# Side-chain swaps in an antibody Fv against an ArnR1-like protein

The target was the ArnR1-like winged helix-turn-helix domain-containing protein from Nitrososphaera.

Target sequence: MKNRSRMDIASAMLEIAQGGAIKTRIMYSAFISFPQLKEYLEILVDRGMLEYAPKEGVYRTTESGRRFLKTYKEVGQTLYPKESKITKITATTTTTTAAGLH

Starting Fv, numbered sequentially along each chain: VH: EVQLVESGGGLVQPGGSLRLSCAASGFTFSNHKMNWVRQAPGKGLEWVGEILPAELDYTTHYAESVKGRFTISRDDSKNSLYLQMNSLKTEDTAVYYCARPVRIRQGGGFSLTTFDPWGQGTTVTVSS VL: DIVMTQTPLSLSVTPGQPASISCKSSQSLVDFLGYNKLNWVLQKPGQSPQRLIYEVSNRASGVPDRFSGSGSGTDFTLKISRVEAEDVGVYYCMQLLKGYTFGQGTKLEIK

Nothing was tested at the bench, and all structures and effects on binding are computed predictions.

## 1. Heavy-chain S111P

In the starting design, which served as the first reference, heavy-chain Ser111 of CDR-H3 lay against target Arg47 and made a backbone hydrogen bond with it. Following S111P, the complex showed impaired predicted binding, and the swap was dropped. The variant could not be placed reliably on the target. Proline lacks an amide hydrogen and restricts the backbone, which may have disturbed the loop.

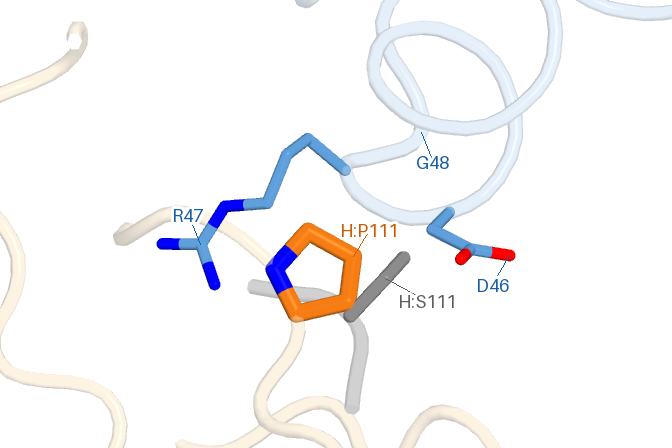
Heavy-chain S111P, with the old side chain in gray, the new one in orange and target Asp46, Arg47 and Gly48 in blue. Each close-up shows one of several predicted models, with close polar atoms joined by dashes; the description keeps to bonds found in a majority of the models.

## 2. Heavy-chain S111P with light-chain L33F

This variant paired the same proline with a swap of light-chain Leu33, which rested on target Arg47, Met49 and Phe68. Its modelled grip on the target loosened, and the reference was retained. No dependable binding geometry emerged. Because S111P was already unfavorable alone, the effect of the larger phenylalanine remained unknown.

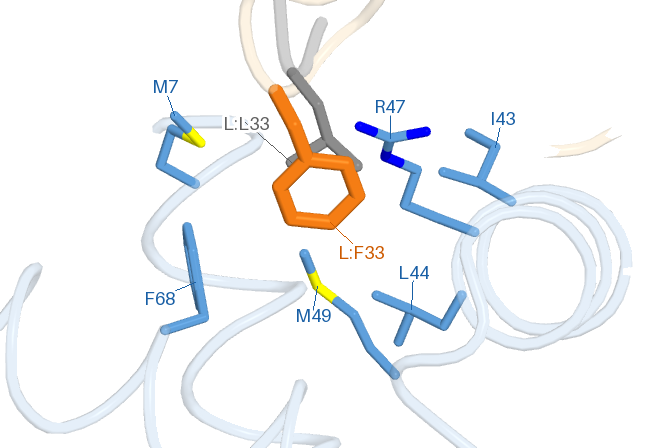
Light-chain L33F with target Met7, Ile43, Leu44, Arg47, Met49 and Phe68.

## 3. Heavy-chain K33S/E55T/S111I

Heavy-chain Lys33 formed a salt bridge with target Glu42, heavy-chain Glu55 contacted target Lys23 and Tyr52, and heavy-chain Ser111 engaged target Arg47. The sequence containing K33S/E55T/S111I was predicted to bind more loosely and was set aside. Its position on the target was uncertain. Removing the lysine's charge beside an acidic surface plausibly contributed, although the swaps were not separated.

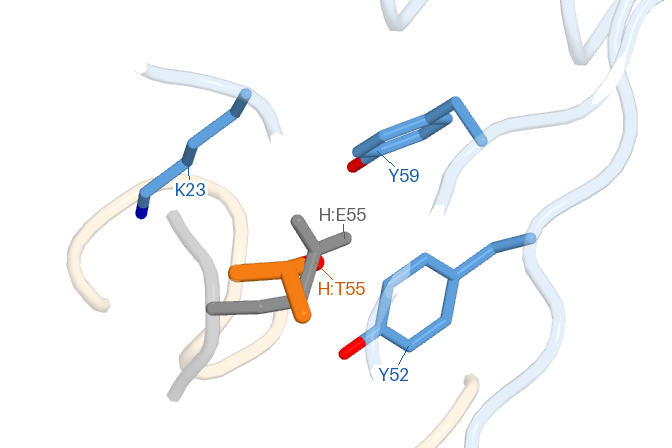
Heavy-chain E55T, laid onto the earlier design's pose, with target Lys23, Tyr52 and Tyr59.

## 4. Light-chain Y35D

Light-chain Tyr35 of CDR-L1 leaned on target Arg47. Following Y35D, computed binding was essentially unchanged, so tyrosine stayed. The new aspartate and light-chain Asp31 both formed salt bridges with that arginine, and heavy-chain Lys33 replaced light-chain Lys37 as the partner of target Asp46. Heavy-chain hydrogen bonds to target Lys23 and Lys38 disappeared, so gains and losses may have cancelled.

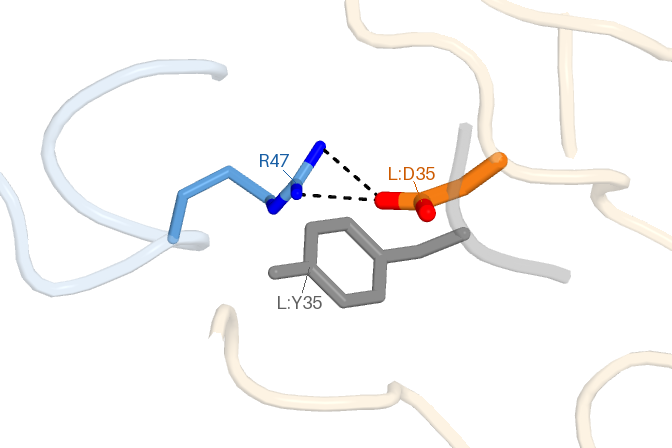
Light-chain Y35D with target Arg47.

## 5. Light-chain D31L/F32S

Light-chain Asp31 only grazed target Arg47, whereas light-chain Phe32 nestled among target Arg6, Ala10, Tyr40 and Ile43. The predicted grip of the D31L/F32S variant loosened, and neither swap was kept. Its contacts could not be assigned with confidence. Serine cannot cover the surface that a phenyl ring does, a plausible cause that the paired swaps left unproven.

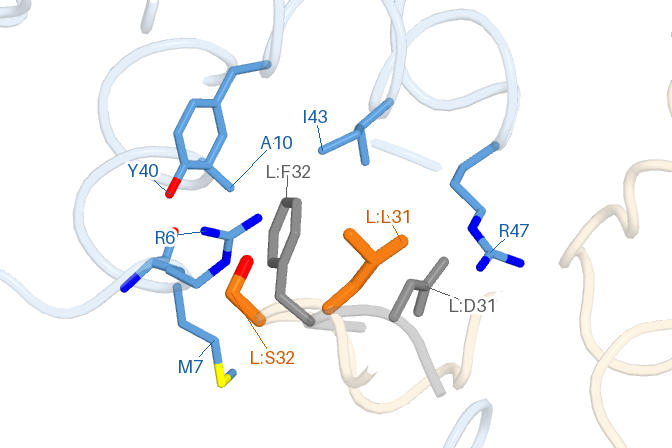
Light-chain D31L/F32S with target Arg6, Met7, Ala10, Tyr40, Ile43 and Arg47.

## 6. Heavy-chain E55A

Heavy-chain Glu55 of CDR-H2 touched target Tyr52 and made a backbone hydrogen bond to target Lys23. The sequence containing E55A was predicted to bind far more tightly and became the reference.

Alanine kept the Tyr52 contact, while the backbone hydrogen bond now went to target Tyr59. Heavy-chain Leu56 gained packing against target Val45, and heavy-chain Lys33 settled against target Glu42 and took over the salt bridge to target Asp46 from light-chain Lys37. Heavy-chain Thr59 lost its hydrogen bond to target Lys38. A small, uncharged residue probably let the loop sit more comfortably against the target's strand tyrosines.

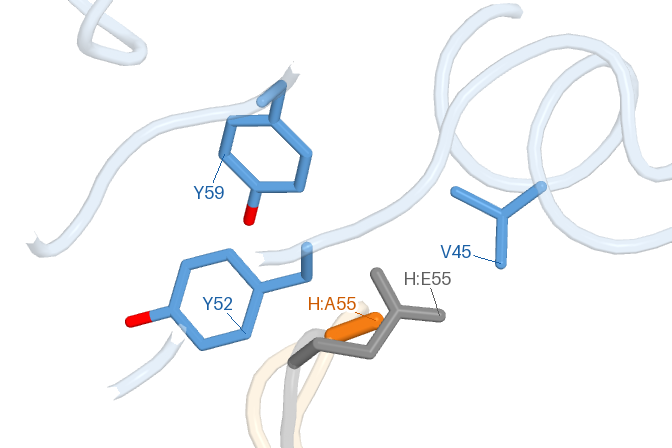
Heavy-chain E55A, with the old binder laid onto the new pose, beside target Val45, Tyr52 and Tyr59.

## 7. Heavy-chain P53Y/A54L

Heavy-chain Pro53 had no persistent target contact, and neighboring Ala54 just brushed target Tyr52. Following P53Y/A54L, the complex showed improved predicted binding, and both swaps were carried forward. The leucine packed against target Tyr52, while the new tyrosine lightly touched target Val45. Added hydrophobic contact was a likely reason, although replacing proline could also have relaxed the loop.

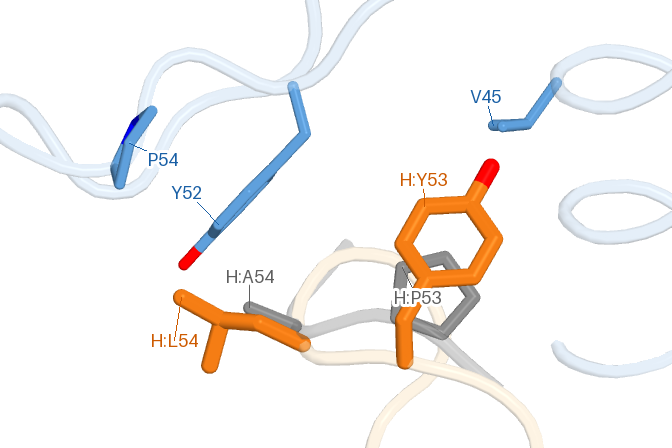
Heavy-chain P53Y/A54L with target Val45, Tyr52 and Pro54.

## 8. Heavy-chain A55Q/F110Y with light-chain L96Y

Heavy-chain Ala55 engaged target Tyr52 and Tyr59. Heavy-chain Phe110 lay over target Arg47 and Gly48, hydrogen-bonding to the arginine through its backbone, while light-chain Leu96 had no lasting contact. The variant's modelled grip loosened greatly, and the reference stood.

The binder shifted. Glutamine lacked the bond to target Tyr59, heavy-chain Leu54 left target Tyr52, and heavy-chain Tyr110 retained only packing against target Arg47. Crowding by glutamine may have displaced CDR-H2, but no swap was isolated.

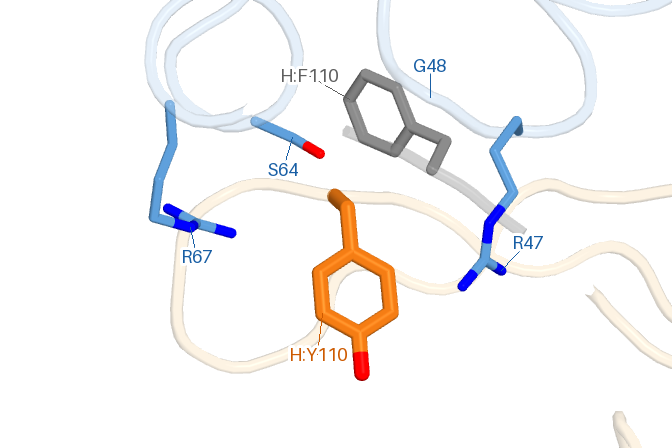
Heavy-chain F110Y, with the old binder laid onto the new pose, beside target Arg47, Gly48, Ser64 and Arg67.

## 9. Heavy-chain L52Y/A55L/S111E

Heavy-chain Leu52 rested on target Glu42, heavy-chain Ala55 met the target's strand tyrosines, and heavy-chain Ser111 now only skimmed target Arg47. The sequence containing L52Y/A55L/S111E was predicted to bind far more loosely and was discarded. Without a reliable arrangement of the complex, the cause remained open. Extra bulk in CDR-H2 was one candidate, and added negative charge near target Asp46 another.

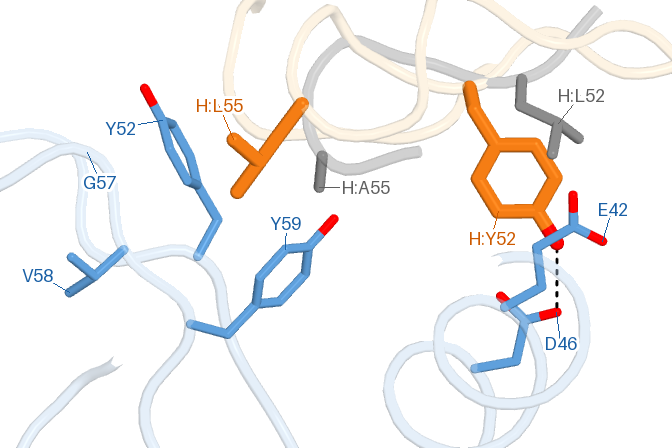
Heavy-chain L52Y/A55L with target Glu42, Asp46, Tyr52, Gly57, Val58 and Tyr59.

## 10. Heavy-chain I104V with light-chain D31Q/L96M

In the reference, light-chain Asp31 had come to form a salt bridge with target Arg47, while heavy-chain Ile104 and light-chain Leu96 made no consistent contact. Following the three swaps, computed binding improved, and this variant became the reference. Glutamine gave up the salt bridge and lay against target Ile43, whereas valine and methionine gained no stable contacts. A neutral residue may suit this helix surface better, but indirect effects of the other swaps could not be excluded.

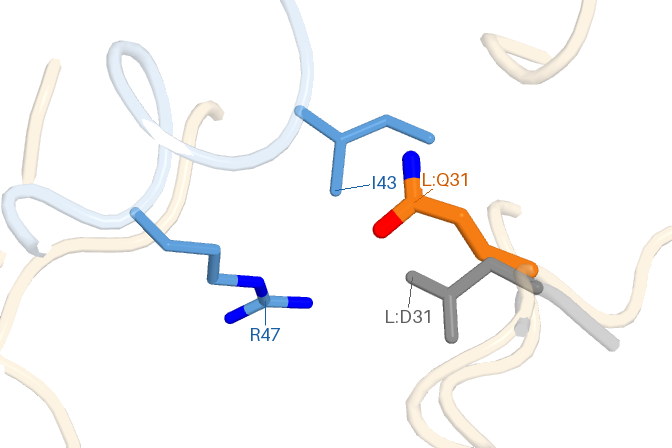
Light-chain D31Q with target Ile43 and Arg47.

## 11. Heavy-chain F110W

Heavy-chain Phe110 held target Arg47 through backbone hydrogen bonds. The predicted grip of the F110W variant neither tightened nor loosened appreciably, so phenylalanine remained. Tryptophan preserved those bonds and added contact with target Gly48. The position seemed to contribute mainly through its backbone, leaving little for a larger ring to add.

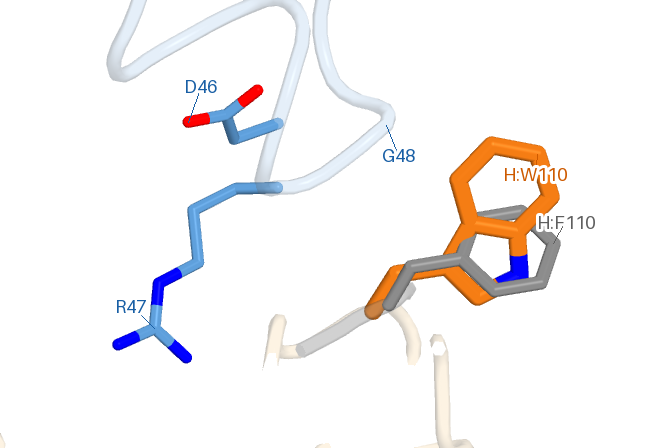
Heavy-chain F110W with target Asp46, Arg47 and Gly48.

## 12. Heavy-chain A55E

This swap restored the original glutamate in place of heavy-chain Ala55, which touched target Tyr52 and made a backbone hydrogen bond to target Tyr59. The sequence containing A55E bound far more loosely in the prediction, and alanine was kept. Glutamate made the same contacts, so these did not explain the loss. The cost may have come from partly burying a longer, charged side chain without a compensating partner.

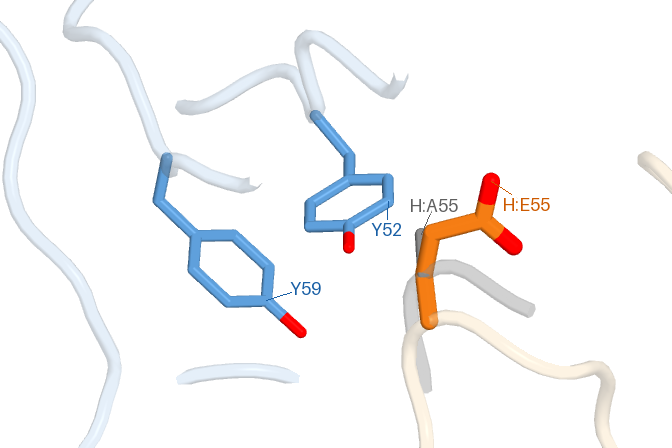
Heavy-chain A55E with target Tyr52 and Tyr59.

## 13. Heavy-chain P101E

Heavy-chain Pro101 of CDR-H3 had no regular partner on the target. Following P101E, modelled binding was about the same, and the swap was not adopted. Glutamate sat near the similarly charged target Asp46. The main-chain pairing with target Arg47 passed from heavy-chain Phe110 to Ser111, and heavy-chain Arg103 replaced Leu112 against target Asp46. This rearrangement may have offset any repulsion.

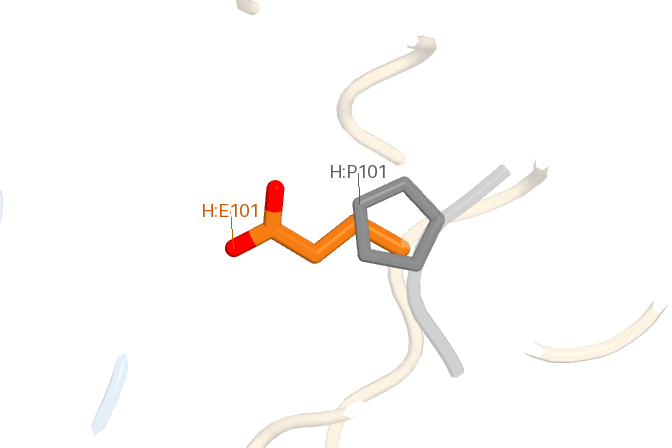
Heavy-chain P101E, with no target residue near enough to be drawn.

## 14. Heavy-chain P101E/F110W with light-chain V30L

Of the residues replaced, only heavy-chain Phe110 engaged the target consistently, through backbone bonds to target Arg47. The variant's computed grip neither tightened nor loosened noticeably, leaving the reference in place. The binder shifted, and tryptophan lay against target Arg47, Met49, Phe68 and Leu101, while heavy-chain Ser111 took over the backbone bonds. The other new residues made no lasting contact, and heavy-chain Leu112 left target Asp46. The loop had apparently found a different but comparable fit.

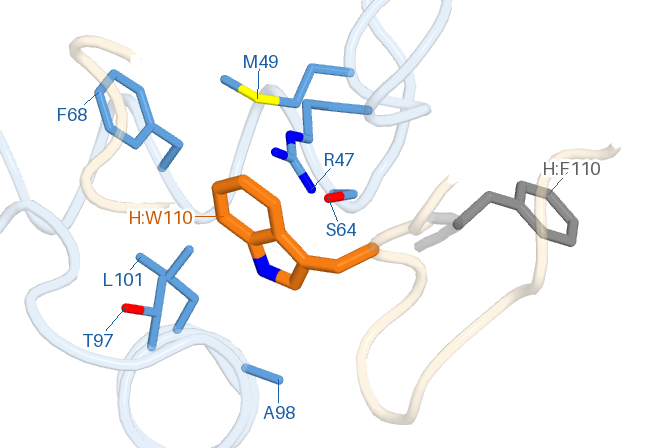
Heavy-chain F110W, with the old binder laid onto the new pose, beside target residues including Arg47, Met49, Phe68 and Leu101.

## 15. Heavy-chain L52H/L56T/T59Q

Heavy-chain Leu52 now only grazed target Glu42, heavy-chain Leu56 covered target Leu41, Glu42 and Val45, and heavy-chain Thr59 touched and hydrogen-bonded to target Lys38. The sequence containing L52H/L56T/T59Q was predicted to bind more loosely and was not retained. Histidine and threonine both packed against target Glu42, but threonine missed Leu41 and Val45, and glutamine scarcely reached Lys38. The lost hydrophobic cover, the lost hydrogen bond or both probably outweighed the histidine contact.

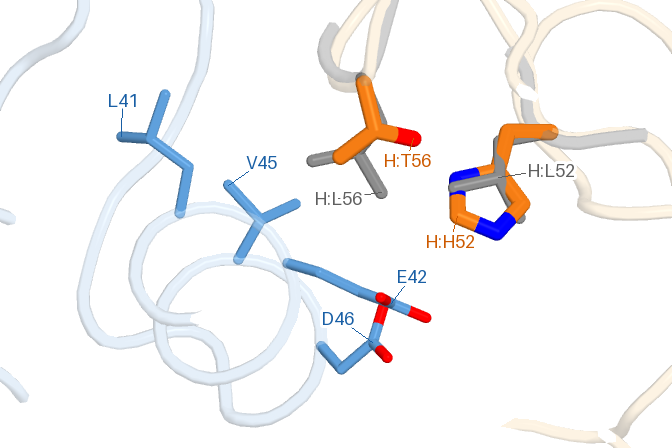
Heavy-chain L52H/L56T with target Leu41, Glu42, Val45 and Asp46.

## 16. Heavy-chain V104I/F110Y

Heavy-chain Val104 had no stable contact, and heavy-chain Phe110 bonded to target Arg47 through its backbone. Following V104I/F110Y, predicted binding was roughly unchanged, and the reference was kept. Tyrosine preserved the bonds and rested on target Arg47 and Gly48, while isoleucine found no partner. This suggested, without proof, that F110Y had not driven the loss in variant 8, nor I104V the gain in variant 10.

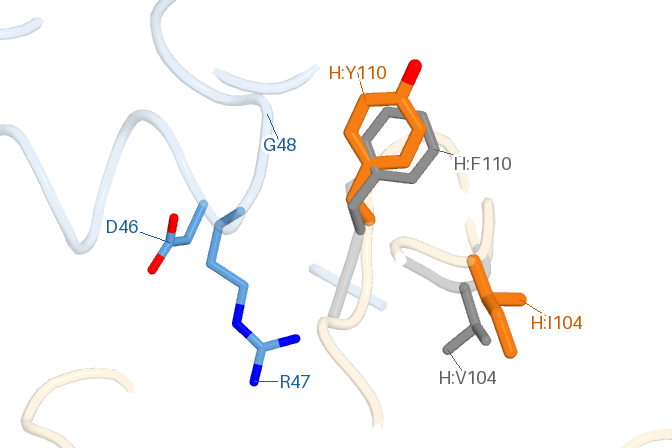
Heavy-chain V104I/F110Y with target Asp46, Arg47 and Gly48.

## 17. Heavy-chain P101E/F110W with light-chain Y100K

Heavy-chain Pro101 and light-chain Tyr100 lacked persistent contacts, while heavy-chain Phe110 made its backbone bonds to target Arg47. The variant's modelled grip stayed much the same, and the swaps were left out. Tryptophan lay against target Arg47 and Met49, glutamate approached target Asp46, and lysine made no regular contact. Heavy-chain Ser111 again supplied the backbone bonds. Since it paired with target Arg47 in every P101E variant, that swap probably caused the rearrangement.

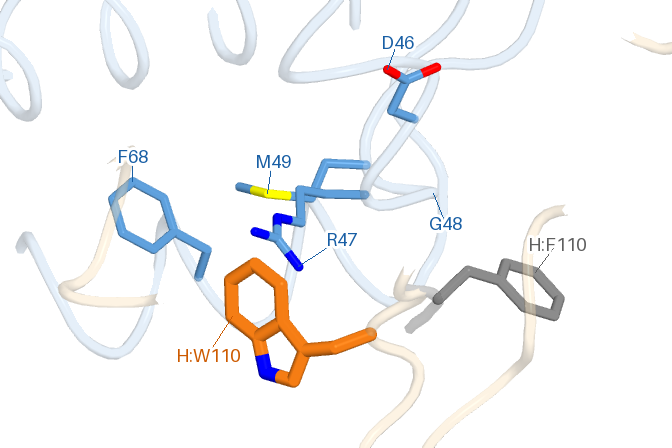
Heavy-chain F110W with target Asp46, Arg47, Gly48, Met49 and Phe68.

## Final design and target preferences

Variant 10 was the best design overall, with predicted binding far better than at the start. It carried heavy-chain P53Y/A54L/E55A/I104V and light-chain D31Q/L96M.

Final sequence: VH: EVQLVESGGGLVQPGGSLRLSCAASGFTFSNHKMNWVRQAPGKGLEWVGEILYLALDYTTHYAESVKGRFTISRDDSKNSLYLQMNSLKTEDTAVYYCARPVRVRQGGGFSLTTFDPWGQGTTVTVSS VL: DIVMTQTPLSLSVTPGQPASISCKSSQSLVQFLGYNKLNWVLQKPGQSPQRLIYEVSNRASGVPDRFSGSGSGTDFTLKISRVEAEDVGVYYCMQMLKGYTFGQGTKLEIK

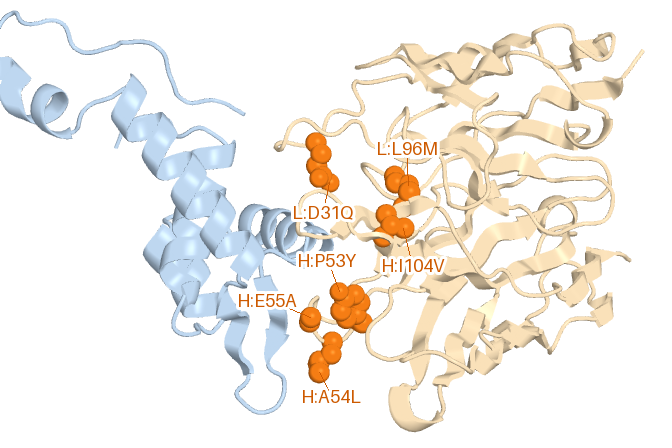
The final complex, with the target in pale blue, the binder in pale orange and side chains that differ from the start as orange spheres.

The predictions most clearly favored a small, neutral alanine at heavy-chain position 55, against target Tyr52 and Tyr59. Glutamate there was strongly disfavored, and threonine, glutamine and leucine appeared only in unfavorable combinations. The preferred CDR-H2 flanked this alanine with hydrophobic residues, heavy-chain Leu54 on target Tyr52 and heavy-chain Leu56 on target Leu41 and Val45. Around them, heavy-chain Lys33 paired with target Glu42 and Asp46, heavy-chain Asp57 with target Lys23, and heavy-chain Thr59 with target Lys38.

The favored light chain placed neutral Gln31 and aromatic Phe32 against target Ile43, and Leu33 against target Met7 and Phe68, although none was varied alone. Target Arg47 was held by light-chain Tyr35 and Glu55 and by the backbone at heavy-chain position 110, which tolerated other aromatic residues.

The predictions argued against proline at heavy-chain position 111 and, less directly, against small polar replacements for heavy-chain Lys33, heavy-chain Leu56 or light-chain Phe32. They favored a close, largely nonpolar fit at CDR-H2 over extra salt bridges or larger rings around target Arg47.